# Substitutions in a minibinder against a Leuconostoc nuclease domain

This site posed a mixed chemical problem. Much of it consisted of loops, where aromatic and aliphatic side chains lay among backbone polar groups and scattered charges, so a binder had to cover greasy surface without leaving polar atoms unpaired. The target was the Phage-Barnase-EndoU-ColicinE5/D-RelE like nuclease 4 domain-containing protein from Leuconostoc, possibly a single domain of it. All structures and binding effects described here were computed, not measured.

Target sequence: MLDSTVPFQISDIRNAYSFIKSLDGRKLVYIYLKNNKLCSLVFYITVYNLLHLTGLSYYNKFDKPGRFIKDLERKRINIDQLGEKPDGSTRLKLVVLPLLEYIVYPGVKVSDNRIVLDGHSFSSSLYVRKSLNIRSAIMLGEDCTNMSQRYLFPESLYNYKSIGSETRKKIGNTCKVLGLFSPSEKDSKLKFMSVYFISEHQGFTSDDILNFMSQVNKKLQ

Starting binder, 87 residues in three helices: NPLKKEVYKLTDKLAESDTKKQFLKLLAQIKDVLEQMLEQAEKSGSNSSEKKELKFWLKQVKQQQEFFRELIKKDDDFDDFDDDDDD

The predicted pose of the binder on its target:
């Protein structure tokens, strides 16, 4: 049962759901520069990630999103059955939950540095911000079911202010995203979601970028 | 050179913006400047590599405009979902 001081708004949950649904479970490929090398990061998210990202429990379960999503889709969320984590982390996640859609915005960055937070190791994260005071790191977990391709998913949503200063330094050493696309089965349309390359002159041509994107896309087929 | 600086300035503004409508406004401005750059490159007989790059980025800006137009459309649909049909 949520305390009245918890910054819960059902509209924030519904907006996050709508965003995730608009991606339709598709893979997103981030093309970024690290040490003058083209790198890629393959990410996916489904609506079943949403409960965990909020840090909420539903009917006293933090790890059982099925009922939560069913009730959300039917506009039948029982508010009295929502709970928060006792460590206060749910409140911090809810403040930055609206930034989840920023992962496809032009300002998104990749942090390609290994980070240890709360006893968990993460090889990478997505860094997003709305303002200097409203920033989030989305820590990425690895999907181990595909041995030929490293797929990443959003494992933890962190309010940037809740991260210690040394760890913030590592996360803040970000890599510029040159492009974001969603692979197609027929490869007839690459949906490019960022124009950052226009402002960047790192010795790569558009042909170099397109060739790299094509190689990544082939591996995902 | 001044047009290139303008594209970089607008791209930086994109990264600082926080609304989808502002993204569309900035994308339209970037498109306009890229079109001017392409026109200058065609008049001056610039190398084919520069023209090809400008055409590529114009295509990407148009695709990005479509994406954010779709996101705004979904926000409007969800905002209209603020109704009394809880019966």
């Amino acid at each position: 049962m949520l305390d009245s001081t918890v910054p819960f708004q059902i509209s924030d949950i519904r907006n996050a759901y709508s965003f995730i649904k608009s991606l339709d479970g598709r893979k997103l490929v981030y093309i970024y520069l690290k040490n003058n090398k083209l790198c890629s990061l393959v990410f996916y998210i489904t609506v079943y990630n949403l409960l965990h990202l909020t840090g909420l429990s539903y009917y006293n379960k933090f790890d059982k999103p099925g009922r939560f999503i069913k009730d959300l889709e039917r506009k039948r969320i029982n508010i009295d059955q929502l709970g928060e984590k006792p460590d206060g982390s749910t409140r911090l996640k809810l403040v930055v939950l609206p930034l989840l859609e920023y992962i496809v915005y032009p300002g998104v960055k990749v942090s390609d540095n290994r980070i240890v937070l709360d006893g968990h190791s993460f090889s990478s994260s997505l860094y997003v911000r709305k303002s200097l005071n409203i920033r989030s790191a989305i820590m990425l977990g690895e999907d181990c079911t595909n041995m030929s391709q490293r797929y990443l998913f959003p494992e933890s949503l962190y309010n940037y202010k809740s991260i210690g200063s040394e760890t913030r330094k590592k996360i803040g050493n970000t890599c510029k995203v040159l492009g974001l696309f969603s692979p197609s089965e027929k490869d007839s349309k690459l949906k490019f979601m960022s124009v950052y390359f226009i402002s960047e002159h790192q010795g790569f041509t558009s042909d170099d970028i397109l060739n790299f994107m094509s190689q990544v896309n082939k591996k995902l087929q | 050179n001044p047009l290139k600086k303008e594209v970089y300035k607008l791209t930086d503004k994109l990264a600082e913006s926080d609304t989808k409508k502002q993204f569309l406004k900035l994308l339209a401005q970037i498109k306009d400047v890229l079109e001017q750059m392409l026109e200058q490159a065609e008049k001056s007989g610039s190398n084919s590599s520069e023209k090809k790059e400008l055409k590529f980025w114009l295509k990407q800006v148009k695709q990005q405009q479509e994406f954010f137009r779709e996101l705004i459309k979904k926000d409007d649909d969800f905002d209209d979902f603020d109704d009394d049909d809880d019966d």

Each mutant was made from, and compared with, the baseline, meaning the best design up to that point.

## 1. Leu34Arg

Leu34, in the binder's second helix, rested against target Ile198. Replacing it with arginine was expected to reduce affinity, and the starting design remained the baseline. The mutant could not be placed reliably on the target. A long, charged side chain probably made a poor partner for the nonpolar isoleucine.

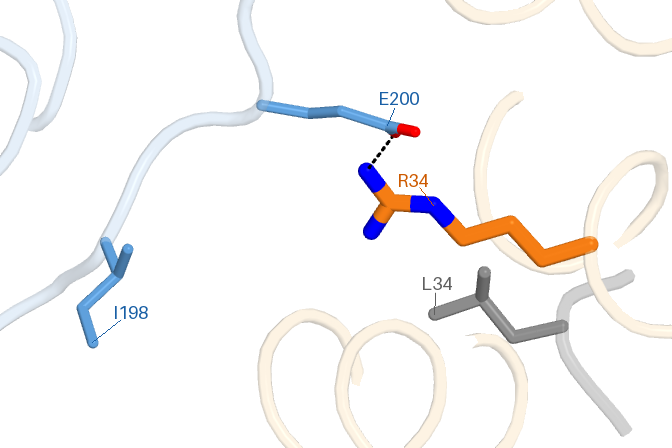
Leu34Arg beside target Ile198 and Glu200, with the old side chain gray, the new one orange and target residues blue. The close-ups each come from a single predicted structure, whose polar contacts are dashed; the text counts only contacts that most of the models share.

## 2. Val7Pro + Phe68Met + Leu71Arg

Binder Val7, in the first helix, contacted target Ile198. In the third helix, Phe68 lay against target Tyr105 and Pro106, and Leu71 grazed target Ser22. Together the substitutions were expected to reduce affinity, and they were dropped. No dependable binding arrangement emerged. Proline may have disturbed the helix, or the lost aromatic ring may have mattered, but the effects could not be separated.

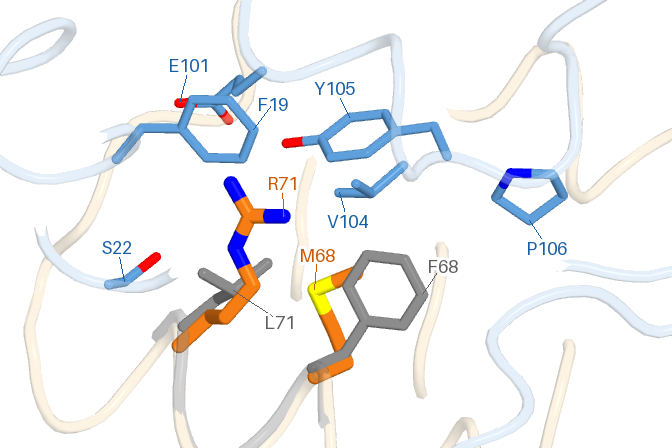
Phe68Met and Leu71Arg, overlaid on the baseline pose, near target Ser22, Tyr105 and Pro106.

## 3. Asp18Glu + Lys52Trp + Gln64Thr

Asp18, in the loop after the binder's first helix, hydrogen-bonded through its backbone to target Tyr102 and touched target Lys130. In the third helix, Lys52 had no consistent partner, while Gln64 contacted target Met193 and Ser194 and hydrogen-bonded to the Met193 backbone. Lower affinity was expected for this mutant, which was set aside. Its position on the target was uncertain. Threonine may have been too short to replace the glutamine's bond, although either other substitution could have been responsible.

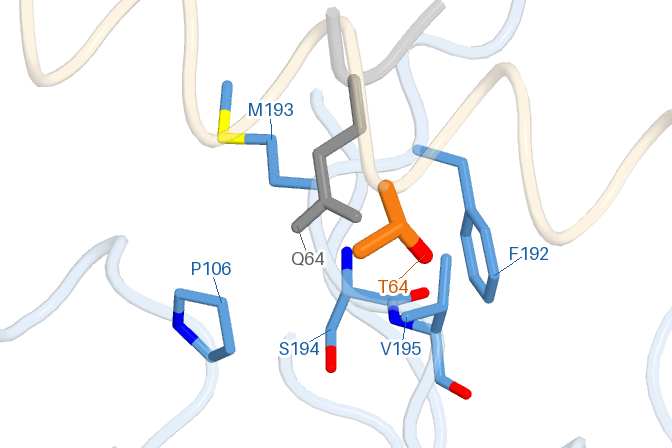
Gln64Thr, overlaid on the baseline pose, near target Met193 and Ser194.

## 4. Gln64Tyr

Binder Gln64, with its hydrogen bond to the target's Met193 backbone, was here changed alone. Tyrosine was expected to reduce affinity and was not kept. Again, no trustworthy complex was obtained. A flexible amide can adjust to a loop's backbone in ways that a bulky ring cannot, which may explain the preference for glutamine.

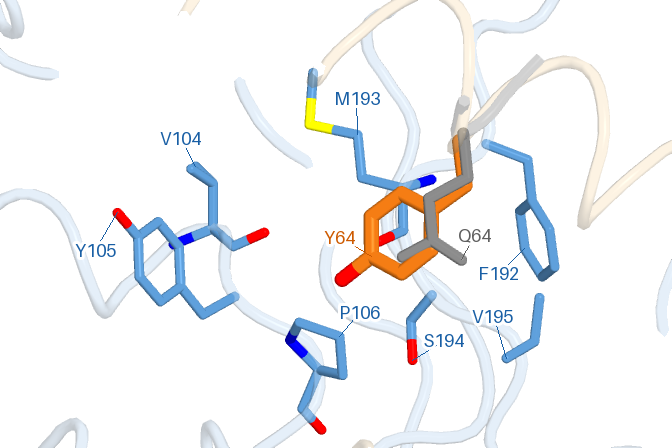
Gln64Tyr, overlaid on the baseline pose, beside target Phe192, Met193 and Ser194.

## 5. Asp18Gln

The acidic binder residue Asp18 lay beside target Tyr102 and Lys130. Glutamine was expected to enhance affinity, and this mutant became the baseline. Gln18 retained both contacts and added a hydrogen bond to the Lys130 backbone, while binder Val61 met target Val195. The longer, neutral amide probably reached a backbone group that aspartate could not use. The gain came despite binder Asp12 approaching the like-charged target Glu200.

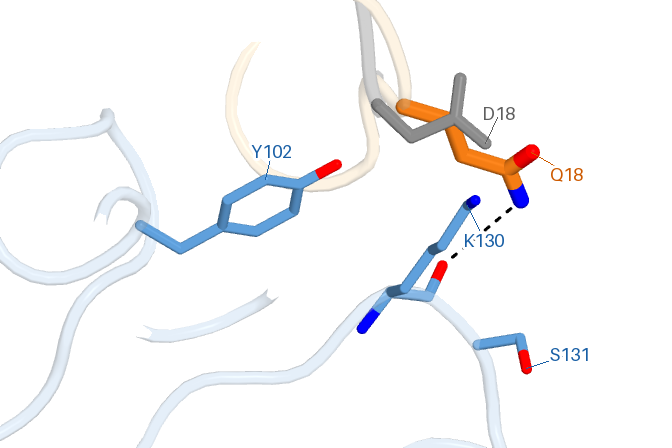
Asp18Gln with target Tyr102, Lys130 and Ser131.

## 6. Tyr8Phe

In the binder's first helix, Tyr8 leaned on target Ile198 and Ser199. Removing its hydroxyl was expected to reduce affinity, so tyrosine stayed. Phe8 kept only the Ser199 contact, and the Asp12–Glu200 repulsion between binder and target disappeared without rescuing the mutant. The hydroxyl may have helped position the ring, although no hydrogen bond was seen for it.

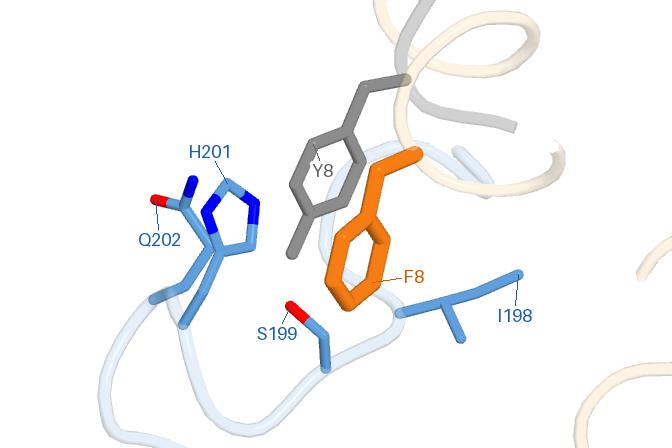
Tyr8Phe near target Ile198, Ser199 and His201.

## 7. Ala15Glu

Ala15, also in the binder's first helix, only brushed target Gly107. With glutamate, affinity was expected to stay about the same, and the baseline stood. Glu15 settled against Gly107 and formed a salt bridge with target Lys109, but binder Tyr8 and Val61 lost target Ile198 and Val195, respectively. Those losses may have offset the new ion pair, which would also have had to compete with water.

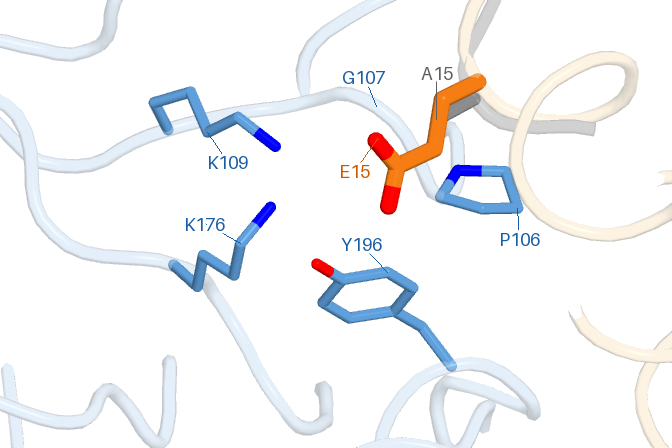
Ala15Glu near target Gly107 and Lys109.

## 8. Leu27Trp

Binder Leu27, in the second helix, made marginal contact with target Val195. The larger tryptophan was expected to reduce affinity and was rejected. It found no lasting target partner, and the binder shifted. Binder Phe68 gained target Val104, but the Gln18 bond to target Tyr102 and a salt bridge that Lys52 had by then formed with target Asp207 were lost. The indole was probably too bulky for this position.

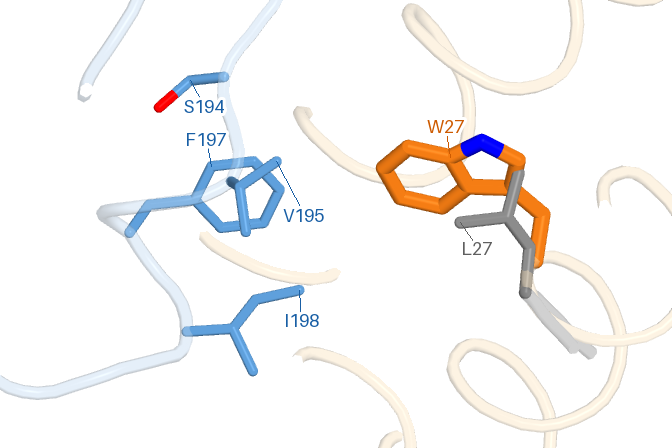
Leu27Trp near target Val195 and Phe197.

## 9. Lys52Arg

From the binder's third helix, Lys52 paired with target Asp207. Arginine preserved the charge, yet it was expected to reduce affinity and was not adopted. Arg52 made only glancing contact with the aspartate, without a salt bridge. The pairing apparently depended on side-chain geometry as well as charge.

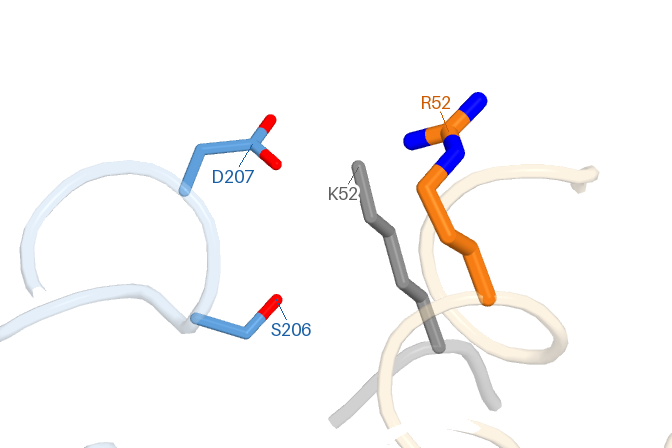
Lys52Arg beside target Ser206 and Asp207.

## 10. Ser49Gln + Asp75Gln + Phe78Tyr

These positions all lay in the binder's third helix. Ser49 and Asp75 had no consistent target contacts, and Phe78 touched target Arg14. The combination was expected to enhance affinity and was carried forward whole.

Gln49 grazed target Thr205. Gln75 contacted target Ser18 and Phe19 and hydrogen-bonded to target Glu101, while Tyr78 lay along target Tyr17, Ser18 and Lys21. Binder Phe56 and Phe68 gained target Ile209 and Val104, respectively, although binder Gln18 lost some of its contacts. Replacing an acid with an amide near Glu101 was a plausible benefit, but no substitution was tested alone.

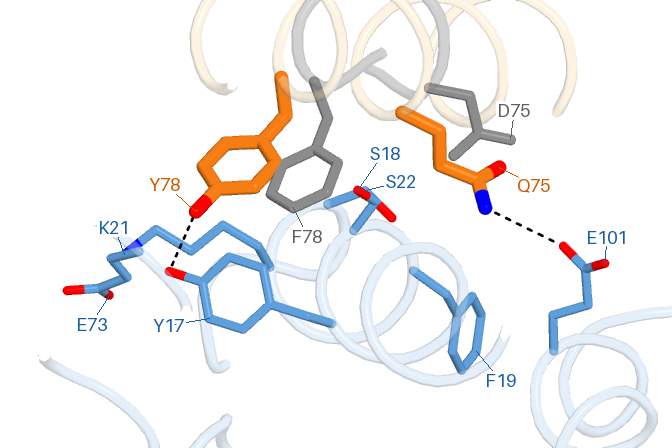
Phe78Tyr and Asp75Gln, with the previous binder overlaid on the new pose, near target Tyr17, Ser18, Lys21 and Glu101.

## 11. Phe23Val

Phe23, in the binder's second helix, sat against target Tyr105 and Pro106. A large enhancement of affinity was expected from valine, which entered the baseline.

Val23 kept both partners. Binder Leu14 reached target Phe197, binder Lys20 formed a backbone hydrogen bond to Tyr105, and binder Gln18 recovered its bond to target Tyr102. The smaller side chain probably let neighboring residues seat more closely. This apparently outweighed the loss of several contacts, including that between binder Gln75 and target Glu101.

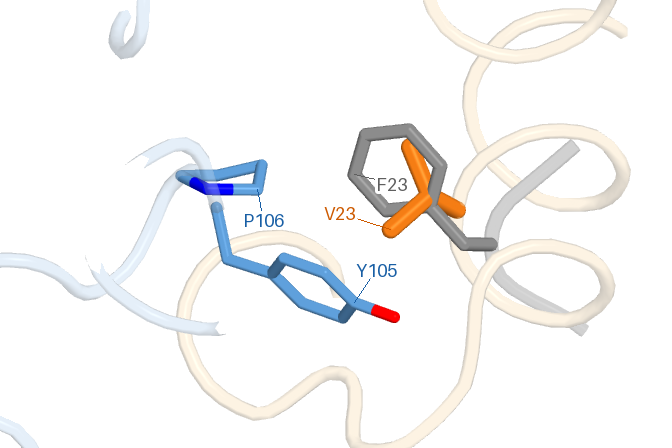
Phe23Val against target Tyr105 and Pro106.

## 12. Glu16Trp + Phe56Ser + Phe67Gln

Glu16, in the binder's first helix, formed a salt bridge with target Arg129. In the third helix, Phe56 contacted target Ser206 and Leu210, and Phe67 contacted target Val104 and Met193. This mutant was expected to reduce affinity sharply and was discarded. Its bound structure could not be determined with confidence. Removing an ion pair and both aromatic rings probably cost too much, though their shares remained unknown.

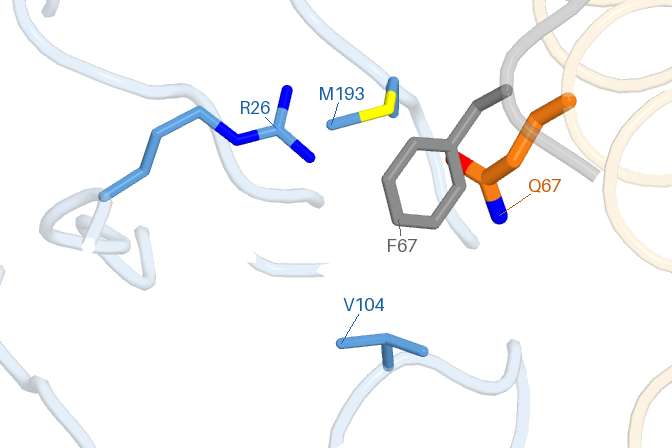
Phe67Gln, overlaid on the baseline pose, near target Arg26, Val104 and Met193.

## 13. Met37Trp

Met37, in the binder's second helix, had no persistent contact with the target. Little change in affinity was expected with tryptophan, and methionine was retained. Trp37 likewise stayed out of contact, while small gains and losses appeared elsewhere. The position seemingly tolerated bulk without using it.

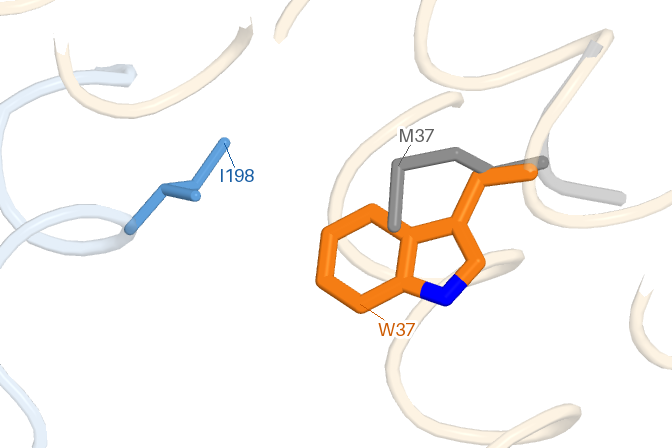
Met37Trp with target Ile198.

## 14. Thr11Glu

Thr11, in the binder's first helix, touched target Tyr196. Glutamate was expected to leave affinity essentially unchanged and was not carried forward. Glu11 contacted target Val195, Tyr196 and Phe197 and hydrogen-bonded to the backbones of the latter two. However, binder Tyr8, Leu14 and Gln63 lost their links to target Ile198, Phe197 and Phe192, respectively. These losses, with the cost of stripping water from a carboxylate, may have cancelled the gain.

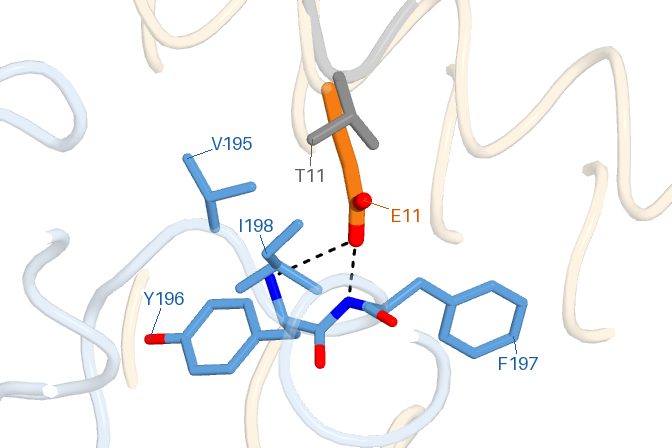
Thr11Glu along target Val195, Tyr196 and Phe197.

## 15. Gln18Met + Val23Ser + Glu53Gln

Binder Gln18 hydrogen-bonded to target Tyr102 and Lys130, and Val23 contacted target Tyr105 and Pro106. Glu53, in the binder's third helix, touched target Thr205 and hydrogen-bonded to target Ser206. A large reduction in affinity was expected, and the baseline was kept. No reliable complex was predicted. Methionine lacked the amide, serine offered little nonpolar surface, and glutamine removed a charge, so any of them could have contributed.

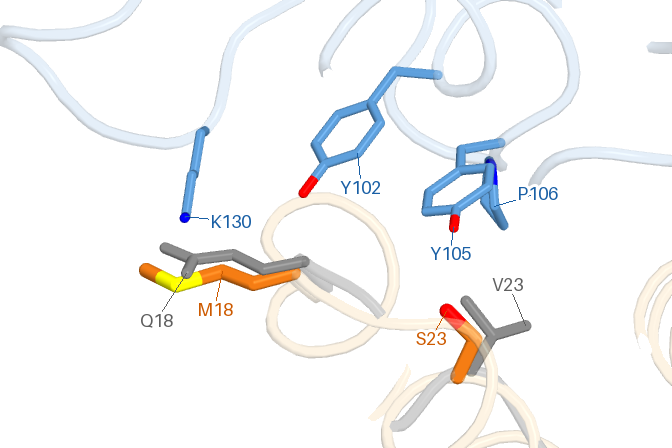
Gln18Met and Val23Ser, overlaid on the baseline pose, near target Tyr102, Tyr105, Pro106 and Lys130.

## The final design

The best design was mutant 11, carrying Asp18Gln + Phe23Val + Ser49Gln + Asp75Gln + Phe78Tyr. Its interface was modelled with confidence, and its expected affinity was far above that of the starting binder.

Final sequence: NPLKKEVYKLTDKLAESQTKKQVLKLLAQIKDVLEQMLEQAEKSGSNSQEKKELKFWLKQVKQQQEFFRELIKKQDDYDDFDDDDDD

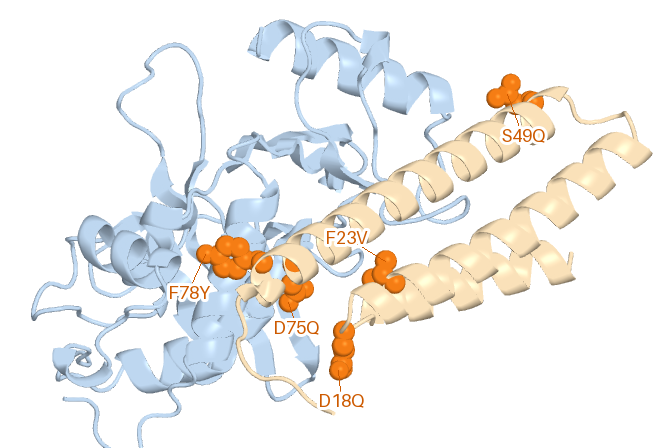
The final complex, with the target pale blue, the binder pale orange and side chains differing from the start shown as orange spheres.

## What the predictions favored at this site

Nonpolar contacts centered on two target patches. Val104–Pro106 met binder Leu14, Val23, Phe67 and Phe68, with compact valine strongly preferred to phenylalanine at position 23. Phe197 and Ile198 were covered by binder Val7, Tyr8, Leu14, Leu27, Ile30, Trp57 and Val61. Binder Phe56 also lay against target Leu210.

For polar contacts, the predictions favored glutamine at binder positions 18 and 64, facing the target backbone, and lysine at 52, facing target Asp207. Binder Glu16, Lys20 and Glu53 paired with target Arg129, Glu101 and Ser206, respectively, though none was varied alone. Binder Gln49, Gln75 and Tyr78 were supported only as a group.

The predictions argued against arginine at binder positions 34 and 52, large rings at 23, 27 and 64, and removal of the Tyr8 hydroxyl. New polar bonds from positions 11 and 15 brought no expected benefit when existing contacts were lost alongside them.